# Swapping side chains on a nanobody against a rhodanese domain

The surface this nanobody covers is made mostly of loops, with a short stretch of helix beside them, and it mixes charged side chains with prolines and aromatic residues. It belongs to a rhodanese domain-containing protein from Chitinophagaceae, of which the sequence below may be a single domain.

Target: MKSISAQELSGWNRDEMPFELLDVREAFEREAYNIGGIHIPLSELNTRRNEIPTDKPVVVYCEKGIRSMIAIQRLGSFENLINLTGGVSNLRKQSGR

Starting nanobody: QVQLVESGGGLVQAGGSLRLSCAASGRTSSIRSMAWFRRAPGKEREFVAAISLRSGSTYYTDSVKGRFTISRDHAKNTVSLQMNSLRPEDTAVYYCAAYFRRYGYTRGPDSWGQGTRVTVSA

Modelled complex:
Amino acid sequence: MKSISAQELSGWNRDEMPFELLDVREAFEREAYNIGGIHIPLSELNTRRNEIPTDKPVVVYCEKGIRSMIAIQRLGSFENLINLTGGVSNLRKQSGR
Amino acid sequence: QVQLVESGGGLVQAGGSLRLSCAASGRTSSIRSMAWFRRAPGKEREFVAAISLRSGSTYYTDSVKGRFTISRDHAKNTVSLQMNSLRPEDTAVYYCAAYFRRYGYTRGPDSWGQGTRVTVSA
């Protein structure tokens, strides 16, 4: 499974690399801390597969990086899915202080 | 306006190599990153590789990683795709694309080339 660290993702953002974010958290989690991207809660993923782009890398994220790994496994036919290691929790730590 | 022109396509035997080039002209200072896409017969256009023109950071789709290398020439606003260990499955029209976005994650490419054909024979 491909993965990207919070530091690497910040670099991609800074470099304007062509990627999309996919947030698989619940709505209340996204409202509490929103870094953007397409929002499809994990439970809705199968019925909303057509909303996931196939023309660019997609970084899949959740709070800790576990639900996003499950999401990627369920989307096994997609080639360019990347897990955010440690989820948004690691992004907050990187920007904390 | 930015214009993108691909070159270097052709016919090659499986296991062979080709080097594609994409020359950008016009308002090229607006370009932040460039990418290669391909469209195989009967399929949708798919992402192949991207490069940041600022840092040189790269990303590759799984099926080409380790075989293809995307690179840039700062002086000429040219991006190349070195394609090694070619397979019949790599047969496609290859398109160059450019991104102008400063921020945001949902935009597709801002400019496309017209494509160059690559045919890999068994």
């Amino acid at each position: 499974m491909k993965s990207i660290s919070a530091q690497e993702l910040s670099g991609w953002n800074r470099d304007e690399m062509p990627f999309e974010l996919l947030d698989v958290r619940e709505a209340f989690e996204r409202e509490a801390y929103n870094i953007g991207g397409i929002h499809i809660p994990l439970s809705e993923l199968n019925t909303r597969r057509n909303e996931i782009p196939t023309d660019k890398p997609v970084v899949v994220y959740c709070e800790k990086g576990i639900r996003s790994m499950i999401a990627i496994q369920r989307l096994g036919s997609f080639e360019n899915l990347i897990n955010l290691t440690g989820g948004v929790s690691n992004l907050r730590k990187q920007s904390g202080r | 306006q930015v214009q993108l022109v691909e070159s270097g396509g052709g016919l090659v035997q499986a296991g062979g190599s080709l080097r594609l080039s994409c020359a950008a002209s016009g308002r090229t200072s607006s370009i932040r990153s460039m990418a290669w896409f391909r469209r195989a017969p009967g399929k949708e256009r798919e992402f192949v590789a991207a490069i940041s023109l600022r840092s040189g950071s790269t990303y590759y789709t799984d099926s080409v990683k380790g075989r293809f290398t995307i690179s840039r020439d700062h002086a000429k606003n040219t991006v190349s795709l070195q394609m090694n260990s070619l397979r019949p499955e790599d047969t496609a029209v290859y398109y160059c694309a450019a991104y102008f976005r400063r921020y945001g994650y949902t935009r597709g490419p801002d400019s496309w080339g017209q494509g160059t054909r690559v045919t890999v024979s068994a």

Nothing here comes from a binding experiment: every structure and every effect is a prediction. Residues are numbered sequentially along each chain, without an antibody numbering scheme.

At the start, the nanobody's three CDR loops gather around target D15, E16 and P18, while its framework reaches target K2, K56, P57 and N80. Each mutant is made from the best design so far, the incumbent, and compared with it. Swaps always refer to binder residues.

## S33->T

This mutant is predicted to bind worse. In CDR1, S33 donates or accepts a hydrogen bond at the backbone of target E16. Threonine keeps the hydroxyl and adds a methyl group, which may fit poorly here, but the mutant cannot be placed reliably enough to tell.

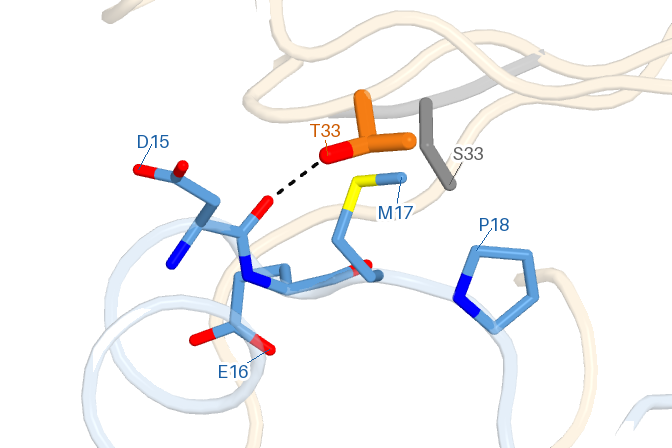
S33->T beside target D15, E16, M17 and P18, with the old side chain in gray, the new one in orange and target residues in blue. The close-ups each come from a single predicted structure, whose polar contacts are dashed; the text goes by what most predictions agree on, which may be fewer bonds.

## S33->V

Valine also lowers predicted binding. It has threonine's branched shape but no hydroxyl to offer target E16, and the complex is again uncertain. Since threonine retains that group and still loses, bulk or branching is a plausible shared cause.

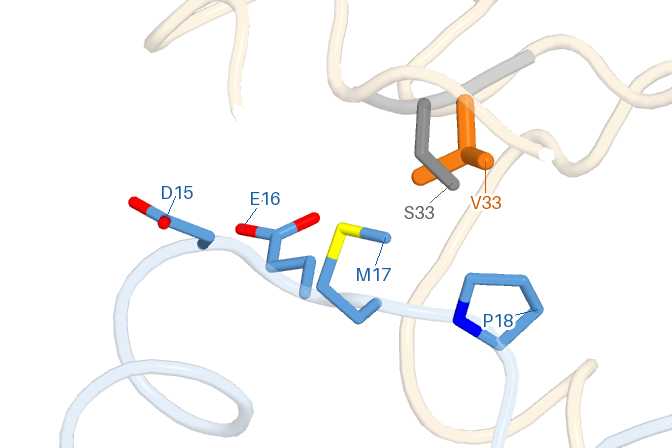
S33->V with target D15, E16, M17 and P18.

## S33->A + R107->P

The pair is predicted to bind worse than the start. Alanine removes the hydroxyl that bonds to target E16, while proline restricts the CDR3 backbone where R107 only grazes target K56. Either could be costly, and no dependable model of the complex emerges to separate them.

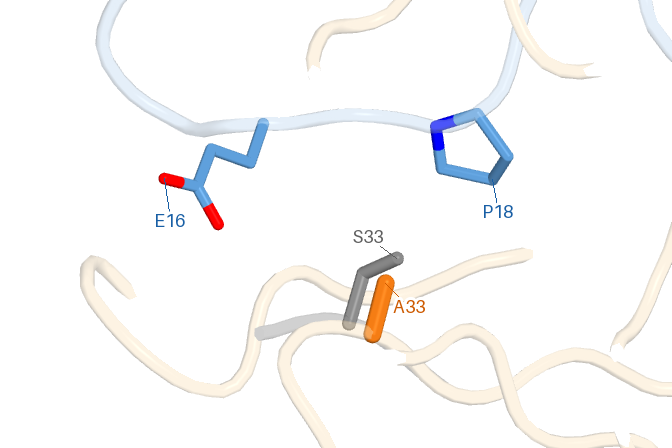
S33->A near target E16 and P18.

## S33->T + Y99->F

Predicted binding is worse here too, so the starting design remains the incumbent. Y99 in CDR3 rests against target P18, and phenylalanine keeps its ring without the hydroxyl. The mutant's placement is unresolved, and because S33->T already loses alone, it says little about Y99.

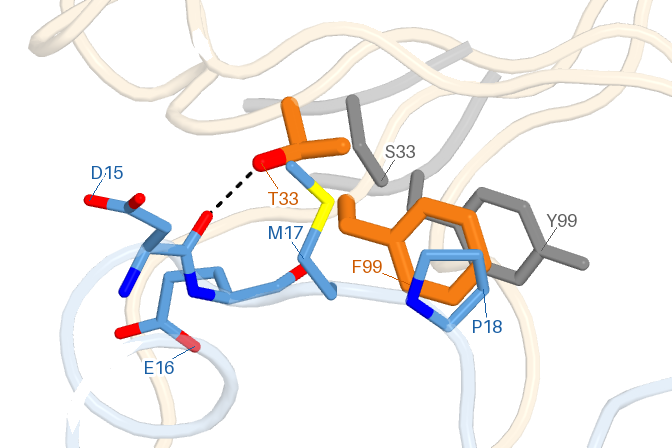
S33->T + Y99->F with target D15, E16, M17 and P18.

## S55->L + Y103->F

This mutant is predicted to bind better and becomes the incumbent. In CDR2, S55 hydrogen-bonds to target D15; leucine lies against that residue and bonds to it through the backbone. In CDR3, Y103 brushes target E16, whereas F103 has no lasting contact.

The neighbors adjust as well. Binder S57 gains packing and a backbone hydrogen bond with target D15, and binder S33 settles against target P18. Binder S33 and R102 lose their hydrogen bonds to target E16, and binder K65 is no longer close to the like charge of target K2. A closer fit around D15 may explain the gain, but neither swap can take sole credit.

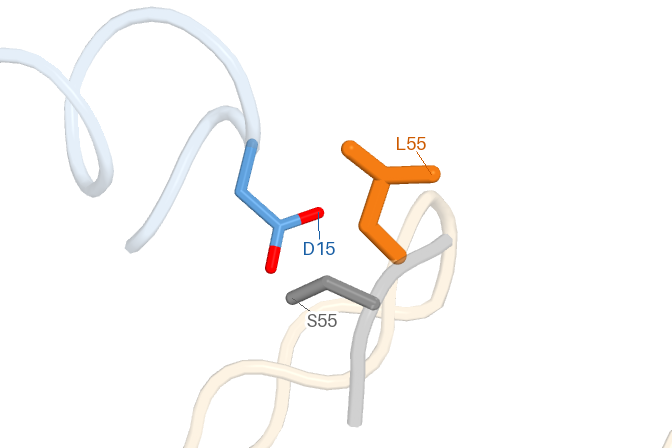
S55->L next to target D15.

## L55->T + R107->K

A large loss in predicted binding follows, and both swaps are dropped. In the incumbent, L55 lies against target D15, and R107 makes a backbone hydrogen bond to target K56. Threonine branches close to the backbone, while lysine keeps the positive charge in a different shape. The new contacts are too uncertain to show which change matters.

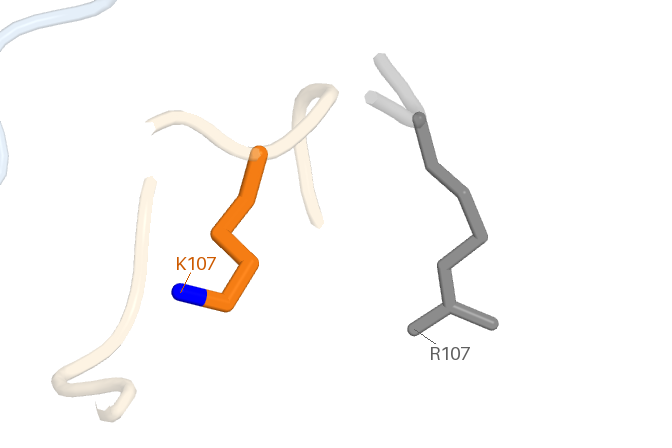
R107->K, with the old binder laid onto the new pose and no target residue near enough to draw.

## P109->T

With this single CDR3 swap, the nanobody is predicted to bind better, and T109 is carried forward. Proline only skims target D55, and threonine holds no steady contact, but the binder shifts on the target.

In the framework, F37 now meets target K56, F47 makes a backbone hydrogen bond to target N80, and T61 bonds to target K2. In CDR2, S52 and L55 each give up a hydrogen bond to target D15, and S52 leaves target M17. Removing proline's constraint may let the loop relax and the framework sit closer.

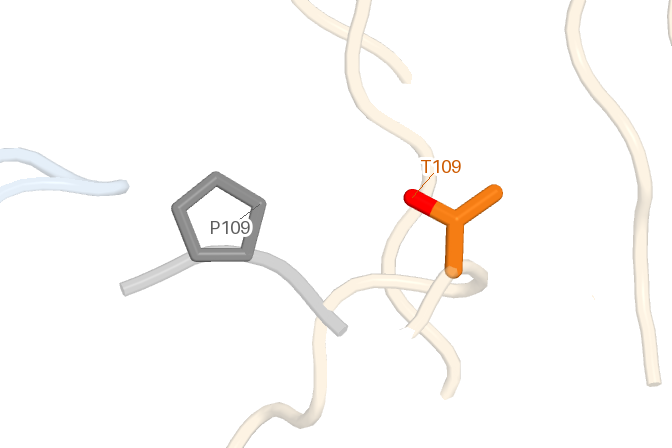
P109->T, with the old binder superimposed on the new pose and no target residue within drawing range.

## Y99->F

This mutant is predicted to bind far worse. The incumbent's Y99 presses against target P18 and K56 and hydrogen-bonds to the backbone of target D55. With phenylalanine, no trustworthy arrangement is found. Only the hydroxyl has been removed, which suggests that its bond helps anchor the interface.

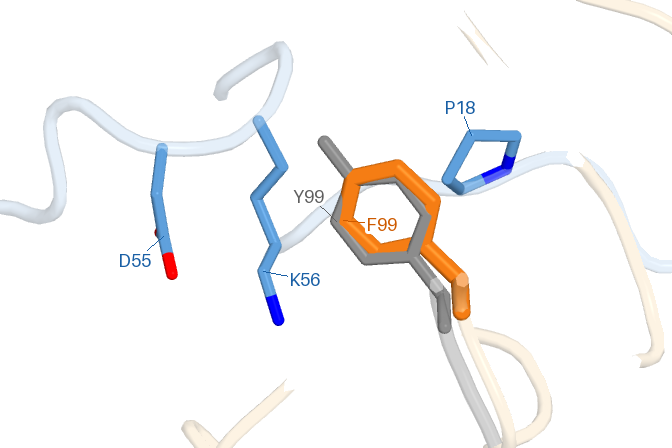
Y99->F among target P18, D55 and K56.

## L55->S + D110->E

Predicted binding is about the same, so the incumbent stays. Serine trades leucine's packing against target D15 for a hydrogen bond, and binder R54 gains contact with target E16. Neither acid at binder position 110 engages the target steadily. In this background, the two ways of meeting D15 appear comparable, so leucine does not look essential.

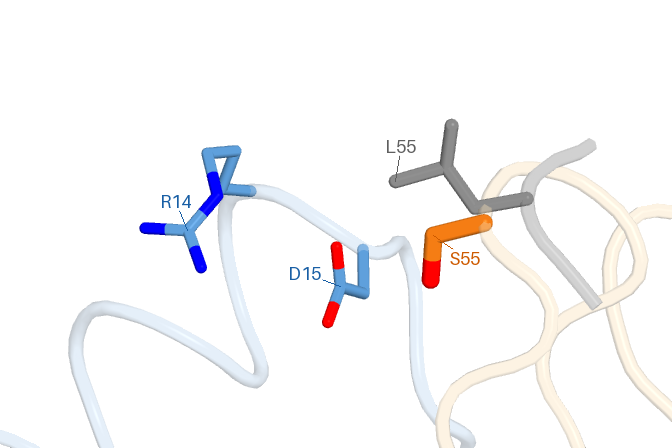
L55->S beside target R14 and D15.

## R32->N + Y105->L

These swaps leave predicted binding essentially unchanged and are not kept. In CDR1, R32 forms a salt bridge with target E16, which the shorter, neutral asparagine hardly reaches. In CDR3, Y105 lightly touches target F19 and K56, while L105 makes a backbone hydrogen bond to K56. The loss and gain may cancel, or both may be small.

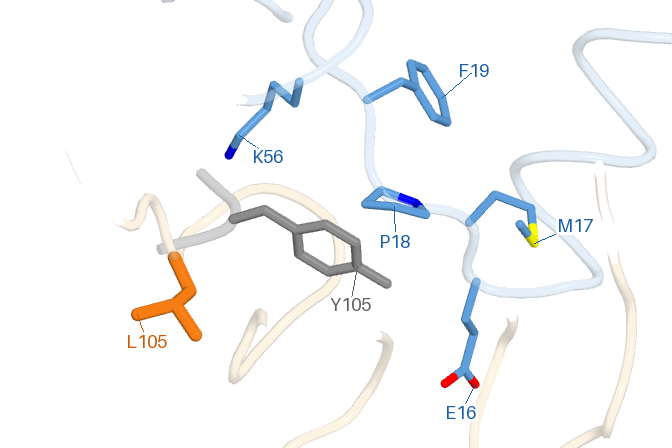
Y105->L with target E16, M17, P18, F19 and K56.

## R102->V

The mutant is predicted to bind about as well as the incumbent, which is retained. R102 in CDR3 lies against target N13 and F19, and the much shorter valine keeps neither contact. Those contacts seem to contribute little, a reminder that touching the target does not make a residue important.

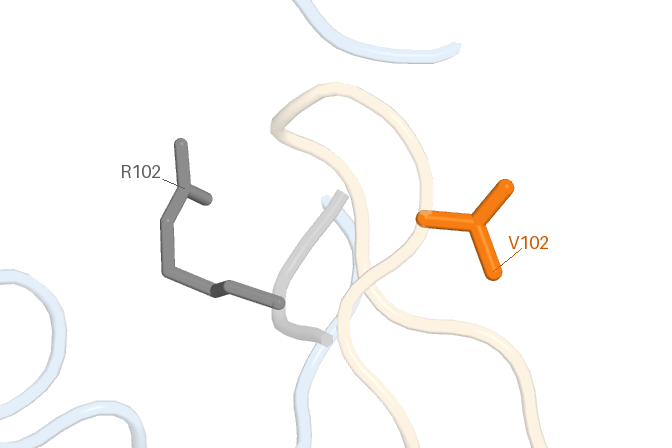
R102->V, with the old binder overlaid on the new pose and no target residue close enough to show.

## S52->K + Y105->M

Predicted binding becomes far worse. S52 in CDR2 hydrogen-bonds to the backbone of target D15, whereas Y105 makes only glancing contact with target F19 and K56. A long, charged lysine may not fit where serine approaches the target so closely. That remains an inference, because two residues change and the mutant's position is uncertain.

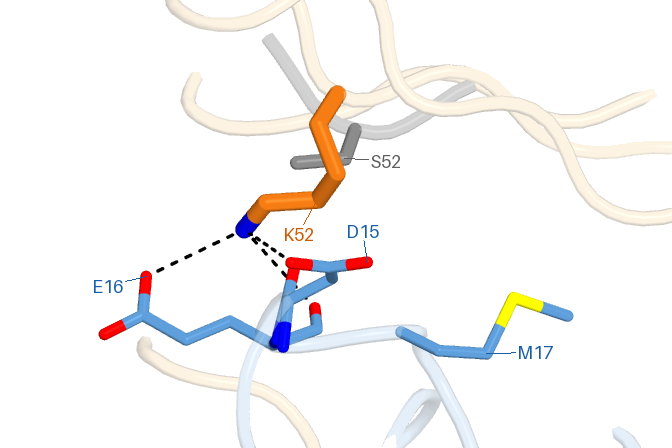
S52->K near target D15, E16 and M17.

## Y99->Q + R102->L

This pair is also predicted to bind far worse, and it yields no reliable complex. Glutamine can form hydrogen bonds, but it lacks the ring that meets target P18 and K56 and has less reach toward target D55. Leucine replaces the arginine lying against target N13 and F19. Since valine is tolerated at binder position 102, losing Y99 is the likelier cause.

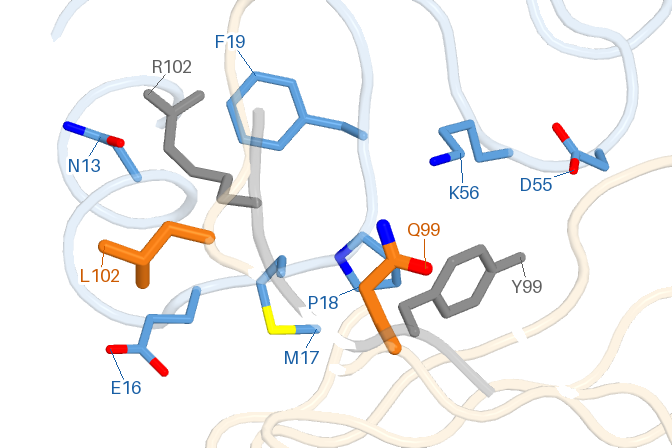
Y99->Q + R102->L with target N13, E16, M17, P18, F19, D55 and K56.

## R54->V + Y105->H

The prediction shows little change in binding, and the incumbent holds. R54 in CDR2 bonds to the backbone of target R14 and forms a salt bridge with target E16; valine simply rests against E16. Histidine loses the faint contacts of binder Y105. The arginine's polar interactions look favorable, yet they appear dispensable in this combination.

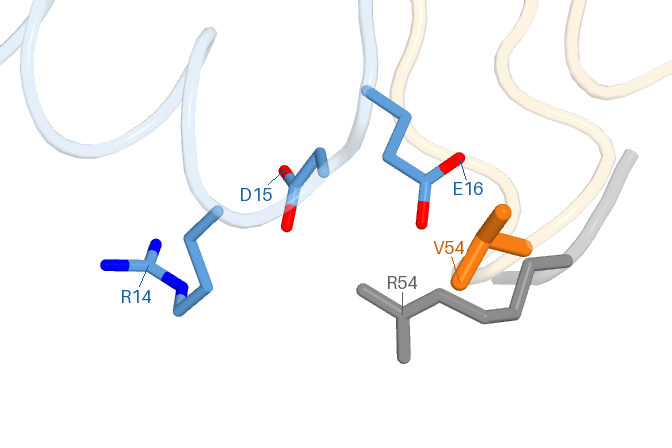
R54->V beside target R14, D15 and E16.

## R54->N + Y59->M

Together these CDR2 swaps improve predicted binding, and both enter the incumbent. Asparagine gives up the arginine's bonds to target R14 and E16, keeping only a slight touch on E16. Where Y59 leans on target W12, methionine reaches W12, M17 and P18.

Elsewhere, binder Y105 comes against target E16, and binder R107 gains packing and a salt bridge with target D55. A flexible, nonpolar methionine may follow the hydrophobic patch more closely than a rigid ring, although no mutant tests it alone.

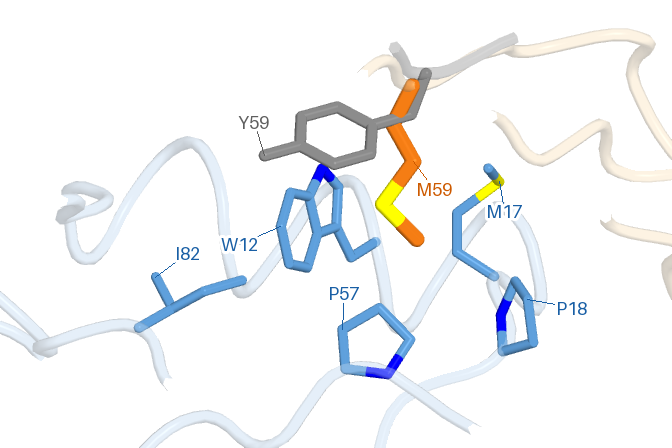
Y59->M with target W12, M17, P18, P57 and I82.

## M59->Y + Y99->F

The mutant is predicted to bind far worse and is set aside. It replaces the methionine spanning target W12, M17 and P18 and removes the hydroxyl that bonds to target D55. Its own contacts cannot be read with confidence. Y99->F alone causes a large predicted loss in an earlier incumbent, so this result does not establish the value of M59.

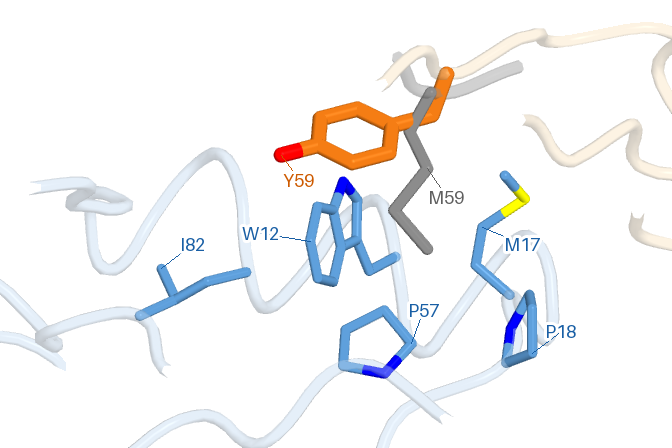
M59->Y with target W12, M17, P18, P57 and I82.

## The resulting design

The best design carries R54->N + S55->L + Y59->M + Y103->F + P109->T. It is predicted to bind far better than the start, and its interface is modelled with confidence.

Final nanobody: QVQLVESGGGLVQAGGSLRLSCAASGRTSSIRSMAWFRRAPGKEREFVAAISLNLGSTMYTDSVKGRFTISRDHAKNTVSLQMNSLRPEDTAVYYCAAYFRRFGYTRGTDSWGQGTRVTVSA

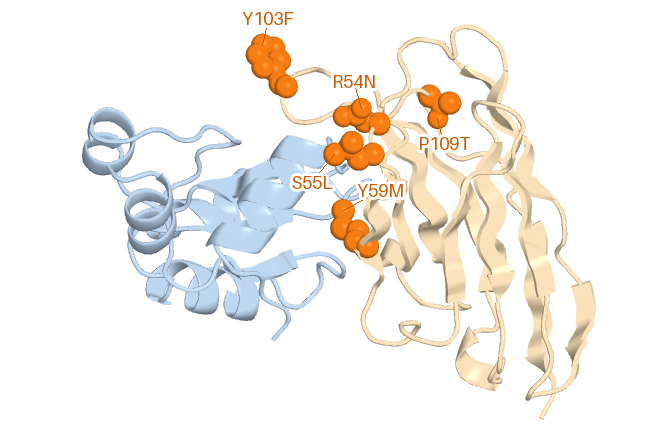
The whole final complex, with the target in pale blue, the binder in pale orange and side chains that differ from the start as orange spheres.

## What this target wants from a binder

The predictions favor a binder that surrounds target P18 and engages the acidic residues around it. The clearest preference is tyrosine at binder position 99, with its ring against target P18 and K56 and its hydroxyl at the backbone of target D55. Small residues suit the close approaches: binder S33 and A50 meet target P18, while binder S52 and S57 hydrogen-bond to target D15. Leucine or serine can serve at binder position 55.

The favored design also puts a flexible, nonpolar M59 on target W12, M17 and P18, and has threonine in place of proline at binder position 109. Its framework contributes, with F37 and W112 against target D55 and F47 against target P57. Binder R32 and R101 pair with target E16, and binder R107 with target D55, though not every salt bridge appears necessary. Binder positions 32, 54, 102 and 105 each tolerate at least one replacement.

The predictions argue against replacing binder Y99 or putting threonine or valine at binder position 33. On weaker evidence from paired swaps, they also discourage a long, charged side chain at binder position 52 and the combinations L55->T + R107->K and S33->A + R107->P.